# Fitting a helical minibinder to a MerR family regulator

How do you cover an oily patch that has charges along its edges? The target, a MerR family transcriptional regulator from Methylophilaceae, offers helices rich in leucine and phenylalanine, bordered by acidic and basic side chains. A binder has to shield the hydrocarbon from water while leaving those charges paired or solvated.

Target sequence: MNIDFTELVWLDKHHEVSLDELAELSGLAEEDLRHLVDSGALIPTNPDEERLHFSGHCVVSIRTLSRLKQDFELEPNAFALTLVFLERIRTLESKLRAVNPGSSE

The binder has 77 residues and meets this surface with two helices.

Starting sequence: SPLERRIAELERLIAEDIRFIRRLLDRLSAAIDERIALGRPEEALDREIRSLARRAYAGVRRLIKHLAEKAKVERAL

This is the structural model for those sequences.
């Protein structure tokens, strides 16, 4: 499983994404994304608004989850649990990258 | 029943996967903190961090496989 650090750095620095943009960028259906929000596994930046937005930080993790979902037939709760672990890994890698901004690991 | 026995075994494997992933992520966090405190690249530590990250991703893939298999067995029950 490879993470494109160039894309990650760009998304981290440039914008939030709407629900439909997240679906397009990740390949995960909007229905699945709404389930993740409802379960608390995916937290929007604007939870009280009609049009939900999300940090660009999560696009890579959701894309990874989308690819894993294609490989396996996952139930919604298994899907949410998986995202929690993937986001923790992403957060740790981002912490390391912030100290070494030239690193692409 | 055989299916119920298989579900129980998969639940055990899933719990083991979760504990394994959590332990790896704690070790990864500690290794990254050590790398930050060091303030410079160090070959052995950087290699360990990459290894821990790869193993954590492998653990997540294993967890997913077990969760998918459990769901399949539950549908047959």
């Amino acid at each position: 499983m490879n993470i494109d650090f160039t894309e990650l750095v760009w998304l981290d620095k440039h914008h939030e994404v709407s629900l439909d943009e997240l679906a397009e960028l990740s390949g995960l259906a909007e229905e699945d994304l709404r389930h993740l929000v409802d379960s608390g596994a995916l937290i929007p930046t604007n939870p009280d608004e009609e049009r939900l937005h999300f940090s660009g930080h999560c696009v890579v993790s959701i894309r990874t989850l989308s690819r894993l979902k294609q490989d396996f037939e996952l139930e919604p709760n298994a899907f949410a649990l998986t995202l929690v672990f993937l986001e923790r890994i992403r957060t740790l890698e981002s912490k390391l990258r912030a100290v070494n901004p030239g690193s692409s690991e | 029943s055989p299916l119920e026995r298989r579900i129980a075994e998969l639940e055990r494997l899933i719990a083991e996967d979760i504990r394994f992933i959590r332990r790896l992520l704690d070790r990864l966090s500690a290794a990254i903190d050590e790398r930050i405190a060091l303030g410079r690249p160090e070959e052995a530590l950087d290699r360990e961090i990459r290894s821990l990250a790869r193993r954590a991703y492998a653990g997540v893939r294993r967890l997913i496989k077990h969760l998918a298999e459990k769901a399949k067995v539950e549908r047959a029950l």

All structures and binding effects here are computed predictions, with no experimental measurement behind them. Each round mutates the template, the best design so far, and only an improvement is carried forward.

## Round 1: threonine in place of Ile36

Carrying Thr36, the binder forms a predicted interaction that about matches the template's. Isoleucine rests against the target's Lys95 and Val99, while the smaller threonine keeps only Val99, so that Lys95 contact seems dispensable.

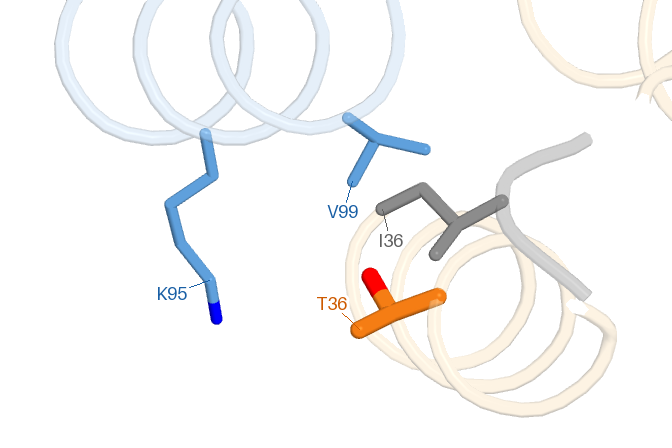
Threonine (new, orange) in place of Ile36 (old, gray), with target Lys95 and Val99 (blue). These views use one predicted model apiece and draw its polar contacts as dashes; the description keeps to bonds found in a majority of the models.

## Round 2: leucine in place of Arg35

The Leu35 variant brings no predicted gain or loss. Arginine lies against target Leu96 and hydrogen-bonds to Asn100, whereas leucine meets Val99. The binder's Ile49 picks up Leu96, which may compensate.

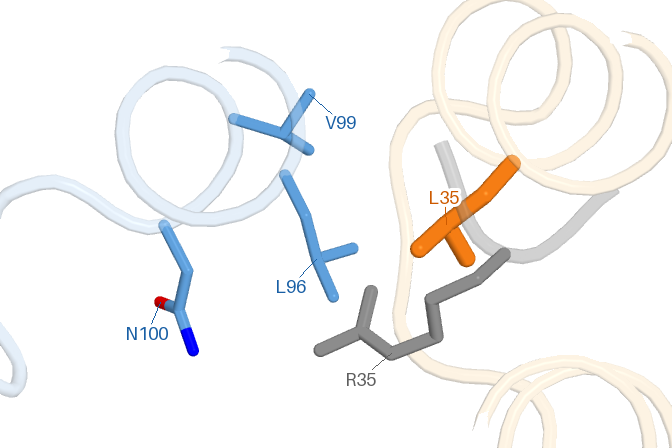
Leucine in place of Arg35, with target Leu96, Val99 and Asn100.

## Round 3: proline in place of Asp33, methionine in place of Arg50

Predicted binding with this pair worsens. Asp33 forms a salt bridge with target Lys95 and Arg50 has no consistent partner, but the variant cannot be reliably placed. Proline removes the charge and tends to break helices, making it the likelier culprit, though it is not tested alone.

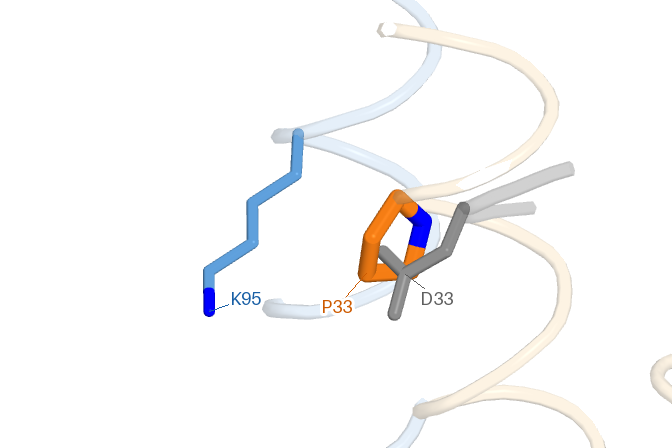
Proline in place of Asp33, with target Lys95.

## Round 4: glutamate in place of Arg22

Against the template, Glu22 is predicted to bind more strongly. Arginine only grazes target Phe85, while glutamate settles against it. A negative charge may also suit the neighborhood of target Arg88. This variant becomes the template.

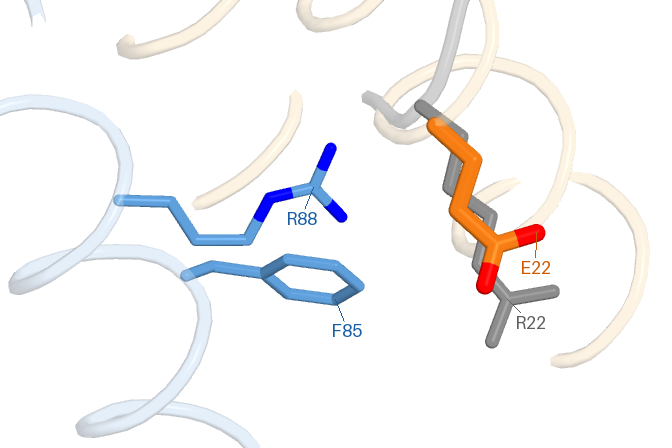
Glutamate in place of Arg22, with target Phe85 and Arg88.

## Round 5: tyrosines in place of Ile18 and Ala68

With both tyrosines, computed binding goes down. Tyr18 keeps isoleucine's partners, target Leu81 and Phe85, and Tyr68 leans on target Phe72, which alanine only brushes. However, the binder's Glu22 loses Phe85. Either ring could be crowding the interface.

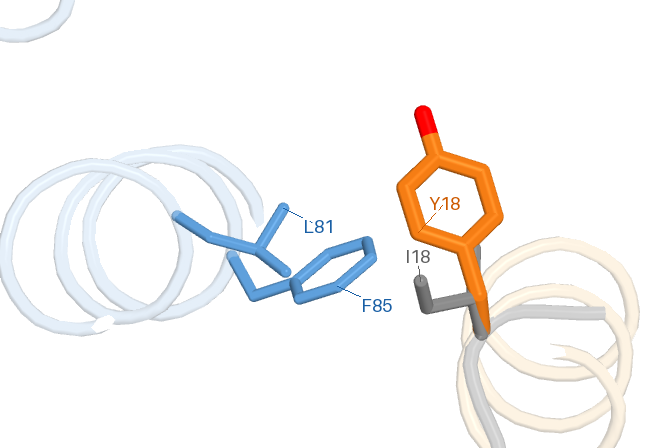
Tyrosine in place of Ile18, with target Leu81 and Phe85.

## Round 6: glutamate in place of Asp26, tyrosine in place of Ile32

Carrying these mutations, the binder forms a weaker modelled interaction than the template. Glu26 loses aspartate's salt bridge to target Arg88. Tyr32 retains target Leu92 and Leu96 and adds Glu93. The cost could come from the missing bridge or the bulkier ring.

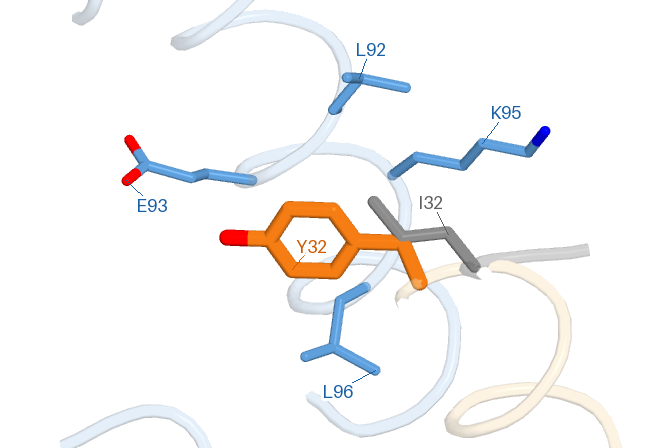
Tyrosine in place of Ile32, with target Leu92, Glu93 and Leu96.

## Round 7: aspartate in place of Leu25

The Asp25 variant is predicted to bind worse and is dropped. Leucine touches target Arg88 and Ile89. Aspartate gives up Ile89 and pairs with Arg88, which loses its bridge to the binder's Asp26. Hydrophobic contact is apparently sacrificed just to relocate a salt bridge.

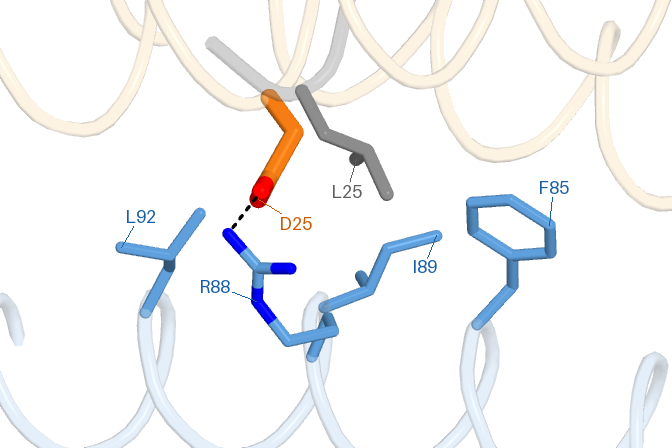
Aspartate in place of Leu25, with target Arg88 and Ile89.

## Round 8: valine in place of Tyr57, tryptophan in place of Ile64

Modelled binding with this pair worsens sharply. In the template, Tyr57 covers target Leu86 and Ile89, and Ile64 nestles among target Leu68, Phe72, Leu74 and Thr82. The variant has no dependable bound structure. Tryptophan may overfill that pocket, but the two effects cannot be separated.

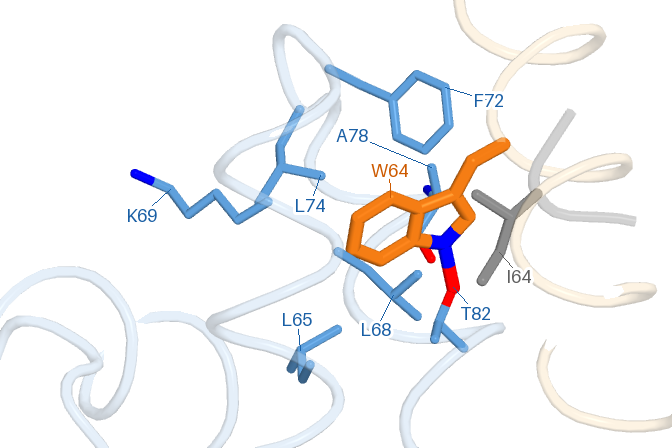
Tryptophan in place of Ile64, with target Leu68, Phe72, Leu74 and Thr82.

## Round 9: glutamate in place of Ile64

Next to the template, Glu64 is predicted to be far weaker. The binder's placement is again uncertain. Isoleucine's pocket is mostly nonpolar, so a carboxylate there would probably shed its water and get little in return.

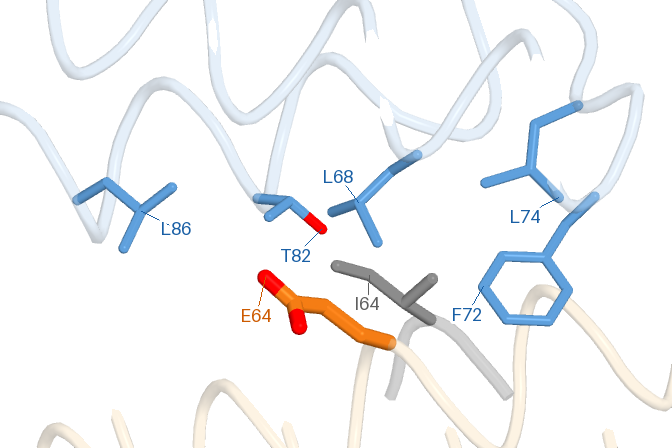
Glutamate in place of Ile64, with target Leu68, Phe72, Leu74 and Thr82.

## Round 10: tryptophan in place of Ile36

With Trp36, computed binding stays put. The ring touches target Lys95 and Val99, just as isoleucine does. Since threonine is also tolerated, this position appears to care little about size.

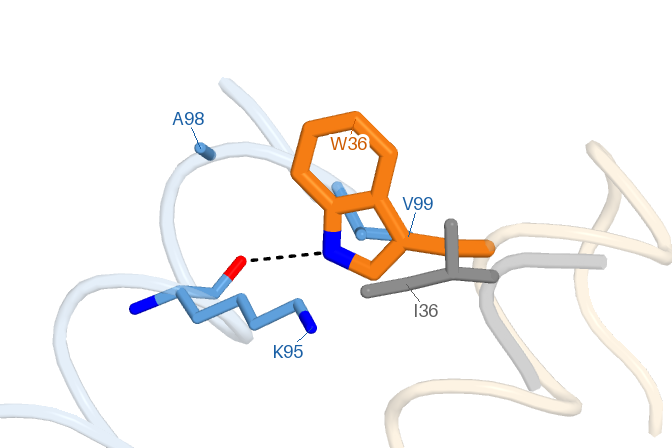
Tryptophan in place of Ile36, with target Lys95, Ala98 and Val99.

## Round 11: leucine in place of Ala68

Carrying Leu68, the binder is expected to hold the target more weakly than the template does. Alanine skims target Phe72 and Leu74, while leucine presses on Phe72 and Phe79. Meanwhile, binder Leu63 loses target Leu81, and binder Ile64 loses Phe72 and Leu74, suggesting that the added bulk displaces the helix.

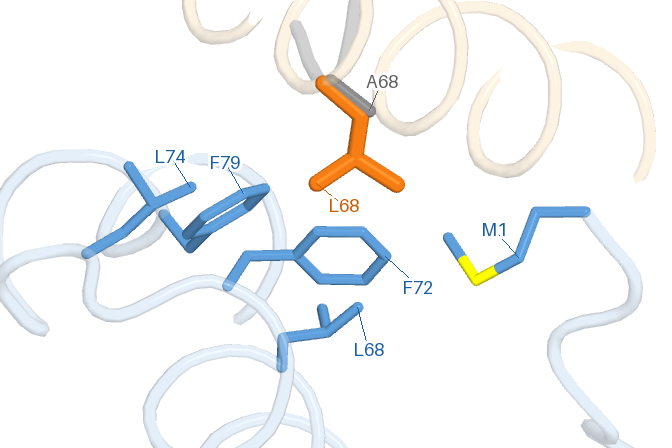
Leucine in place of Ala68, with the old binder overlaid on the new pose beside target Phe72, Leu74 and Phe79.

## Round 12: leucine in place of Ile21, threonine in place of Leu25

This variant shows neither gain nor loss in predicted binding. Leu21 preserves the contact with target Phe85. Thr25 loses target Ile89 but stays against Arg88 and hydrogen-bonds to it, perhaps an even trade.

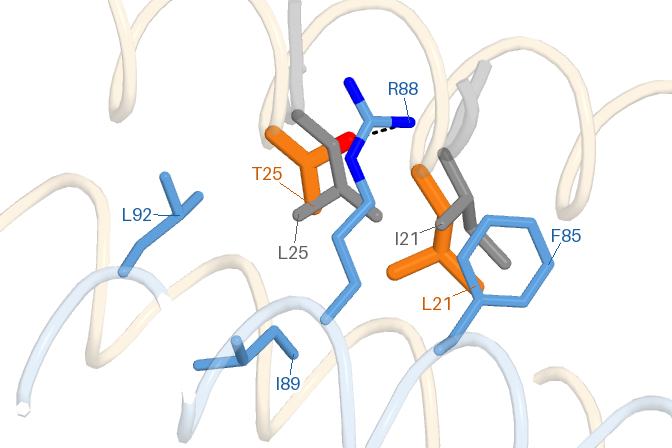
Threonine in place of Leu25 and leucine in place of Ile21, with target Phe85, Arg88 and Ile89.

## Round 13: methionines in place of Ile64 and Leu67

Predicted binding with the two methionines improves, and both enter the template. Their partners are unchanged: target Leu68, Phe72, Leu74 and Thr82 for Met64, and target Ala78 for Met67. Elsewhere, binder Ile49 gains target Leu96 and binder Arg61 gains Phe72, though binder Asp26 loses its salt bridge. Flexible, unbranched side chains may ease the fit, but neither mutation can claim the credit alone.

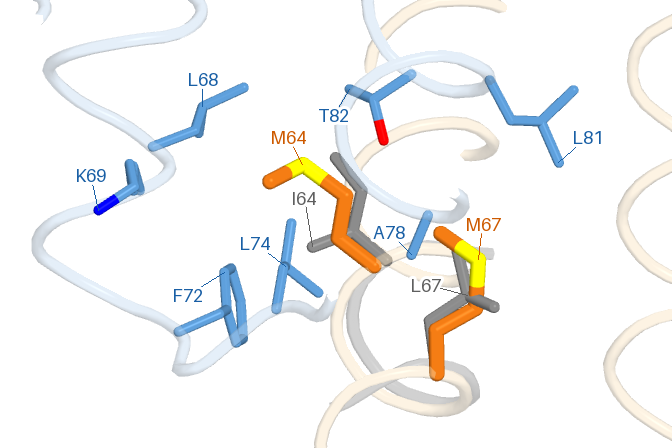
Methionines in place of Ile64 and Leu67, with target Leu68, Phe72, Leu74, Ala78 and Thr82.

## Round 14: isoleucine in place of Arg61, methionine in place of Ala68

Compared with the template, this pair is computed to bind more weakly. Ile61 touches target Leu68 but forfeits arginine's salt bridge to Asp71 and its contact with Phe72. Met68 meets Phe72, as alanine does. The binder's Tyr57 also loses target Ile89 and its hydrogen bond to Glu93. Lost charge pairing, added bulk or both could be responsible.

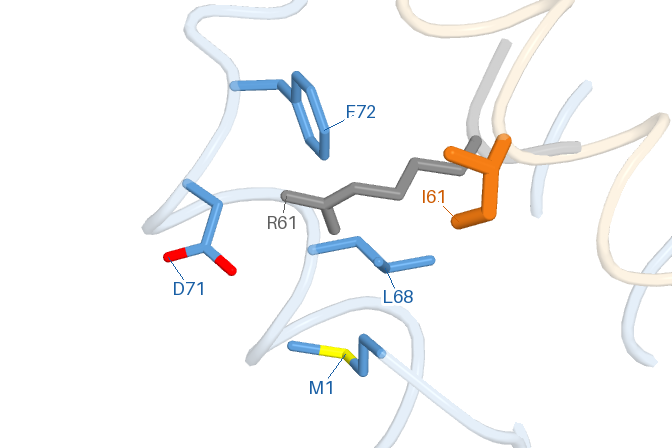
Isoleucine in place of Arg61, with target Leu68, Asp71 and Phe72.

## Round 15: alanine in place of Met64

With Ala64, predicted binding goes up by a large margin, giving a new template. Alanine keeps target Leu68 and Leu74 and lets go of Phe72 and Thr82. Its neighbors gain: binder Arg61 reaches target Leu68, binder Ala68 meets Leu74, and binder Arg75 switches its salt bridge from target Glu73 to Glu75. A small side chain plausibly lets the whole helix seat better.

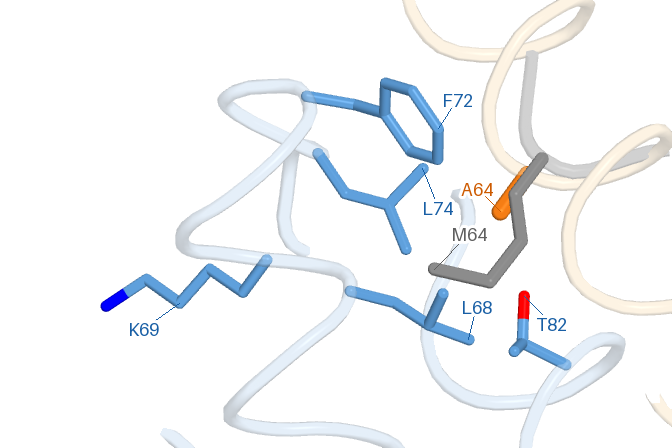
Alanine in place of Met64, with target Leu68, Phe72, Leu74 and Thr82.

## Round 16: leucine in place of Ala68, alongside Ala64

This variant is predicted to bind far worse and is discarded. Leucine retains target Phe72 but loses alanine's contact with Leu74, and binder Ala64 shifts from target Leu68 to Phe72. As in round 11, leucine seems to act as a wedge.

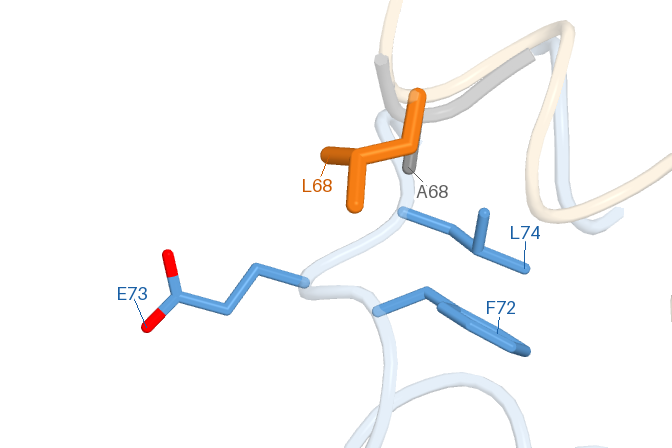
Leucine in place of Ala68, with target Phe72, Glu73 and Leu74.

## Round 17: tyrosine in place of Ala64

Carrying Tyr64, the binder forms a far weaker predicted interaction than the template. The ring keeps target Leu68 and Leu74, adds Leu65, Lys69, Phe72, Phe79 and Thr82, and hydrogen-bonds to the backbone of Lys69 and Phe72. These contacts do not explain the loss, though accommodating so large a group may strain the site.

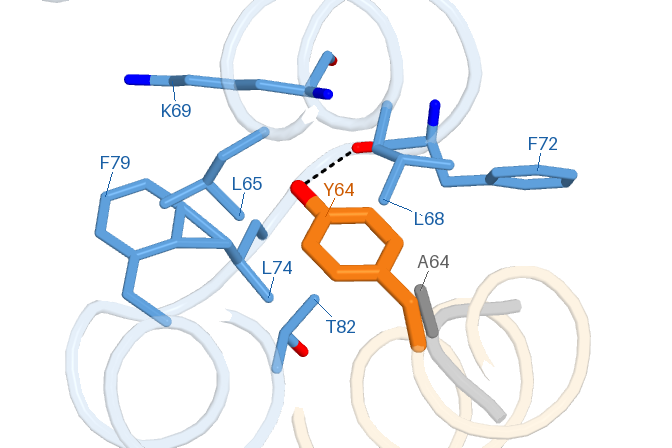
Tyrosine in place of Ala64, with target Leu68, Lys69, Phe72, Leu74 and Phe79.

## Round 18: alanine in place of Tyr57

The Ala57 variant comes out about even in modelled binding. Tyrosine lies across target Leu86, Ile89 and Glu93 and hydrogen-bonds to the last, while alanine hardly reaches Ile89. Binder Ala53 takes up Glu93. The ring apparently contributes less than its contacts suggest.

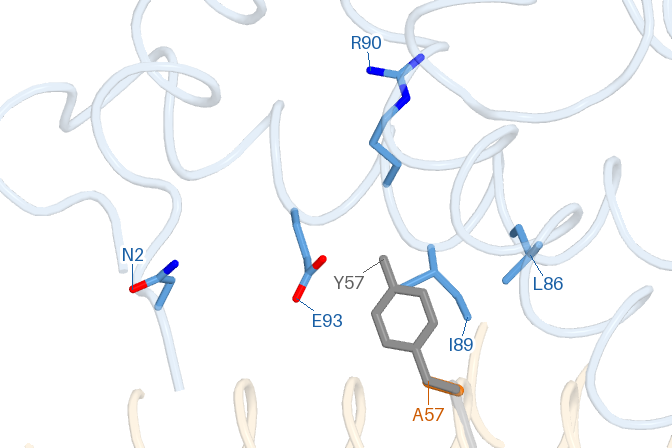
Alanine in place of Tyr57, with target Leu86, Ile89 and Glu93.

## Round 19: phenylalanine in place of Asp46, lysine in place of Arg75

Predicted binding with this pair holds. Lys75 preserves the salt bridge to target Glu75. Asp46 has no regular partner, whereas Phe46 reaches target Ser104 and Glu105, and binder Arg35 also pairs with Glu105. Those residues end the target chain and may be too mobile to help.

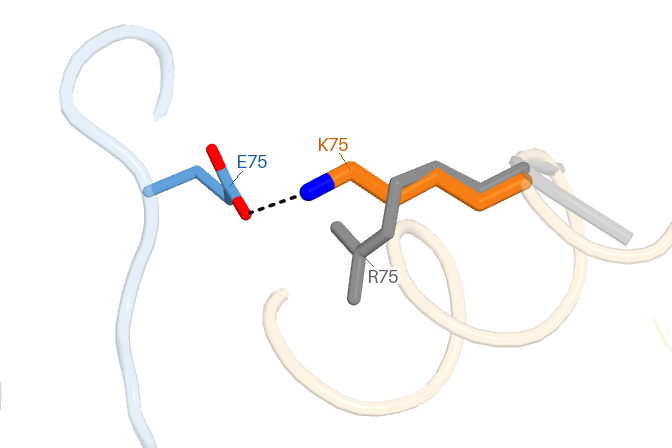
Lysine in place of Arg75, with target Glu75.

## The design with Glu22, Ala64 and Met67

The best design is the template from round 15, with glutamate in place of Arg22, alanine in place of Ile64 and methionine in place of Leu67. It is predicted to bind far better than the start, through a confidently modelled interface.

Final sequence: SPLERRIAELERLIAEDIRFIERLLDRLSAAIDERIALGRPEEALDREIRSLARRAYAGVRRLAKHMAEKAKVERAL

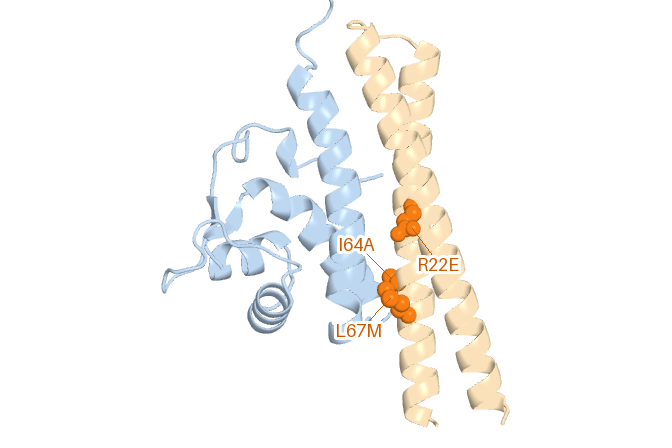
The final complex, with the target pale blue, the binder pale orange and the mutated Glu22, Ala64 and Met67 side chains as orange spheres.

## What this target wants

The predictions favor a hydrophobic face along the target's Phe85, Ile89, Leu92 and Leu96. The binder's first helix supplies Ile18, Ile21, Leu25, Leu28 and Ile32, with glutamate preferred over arginine at position 22. Its second helix adds Ile49, Ala56, Val60 and Leu63.

Near the target's Leu68, Phe72 and Leu74, the predictions favor small nonpolar side chains. Alanine does best among the residues tried at binder positions 64 and 68, with Met67 alongside on target Ala78.

Around the edges, the binder's Asp33, Arg61, Lys72 and Arg75 pair with the target's Lys95, Asp71, Glu73 and Glu75, respectively, although no round isolates their value. Binder positions 35, 36 and 57 tolerate the single substitutions tried.

The predictions argue against an aromatic ring or a negative charge at binder position 64, bulk at 68, aspartate at 25 and, more tentatively, proline within the first helix. They appear to reward a well-seated helix more than a side chain with many partners.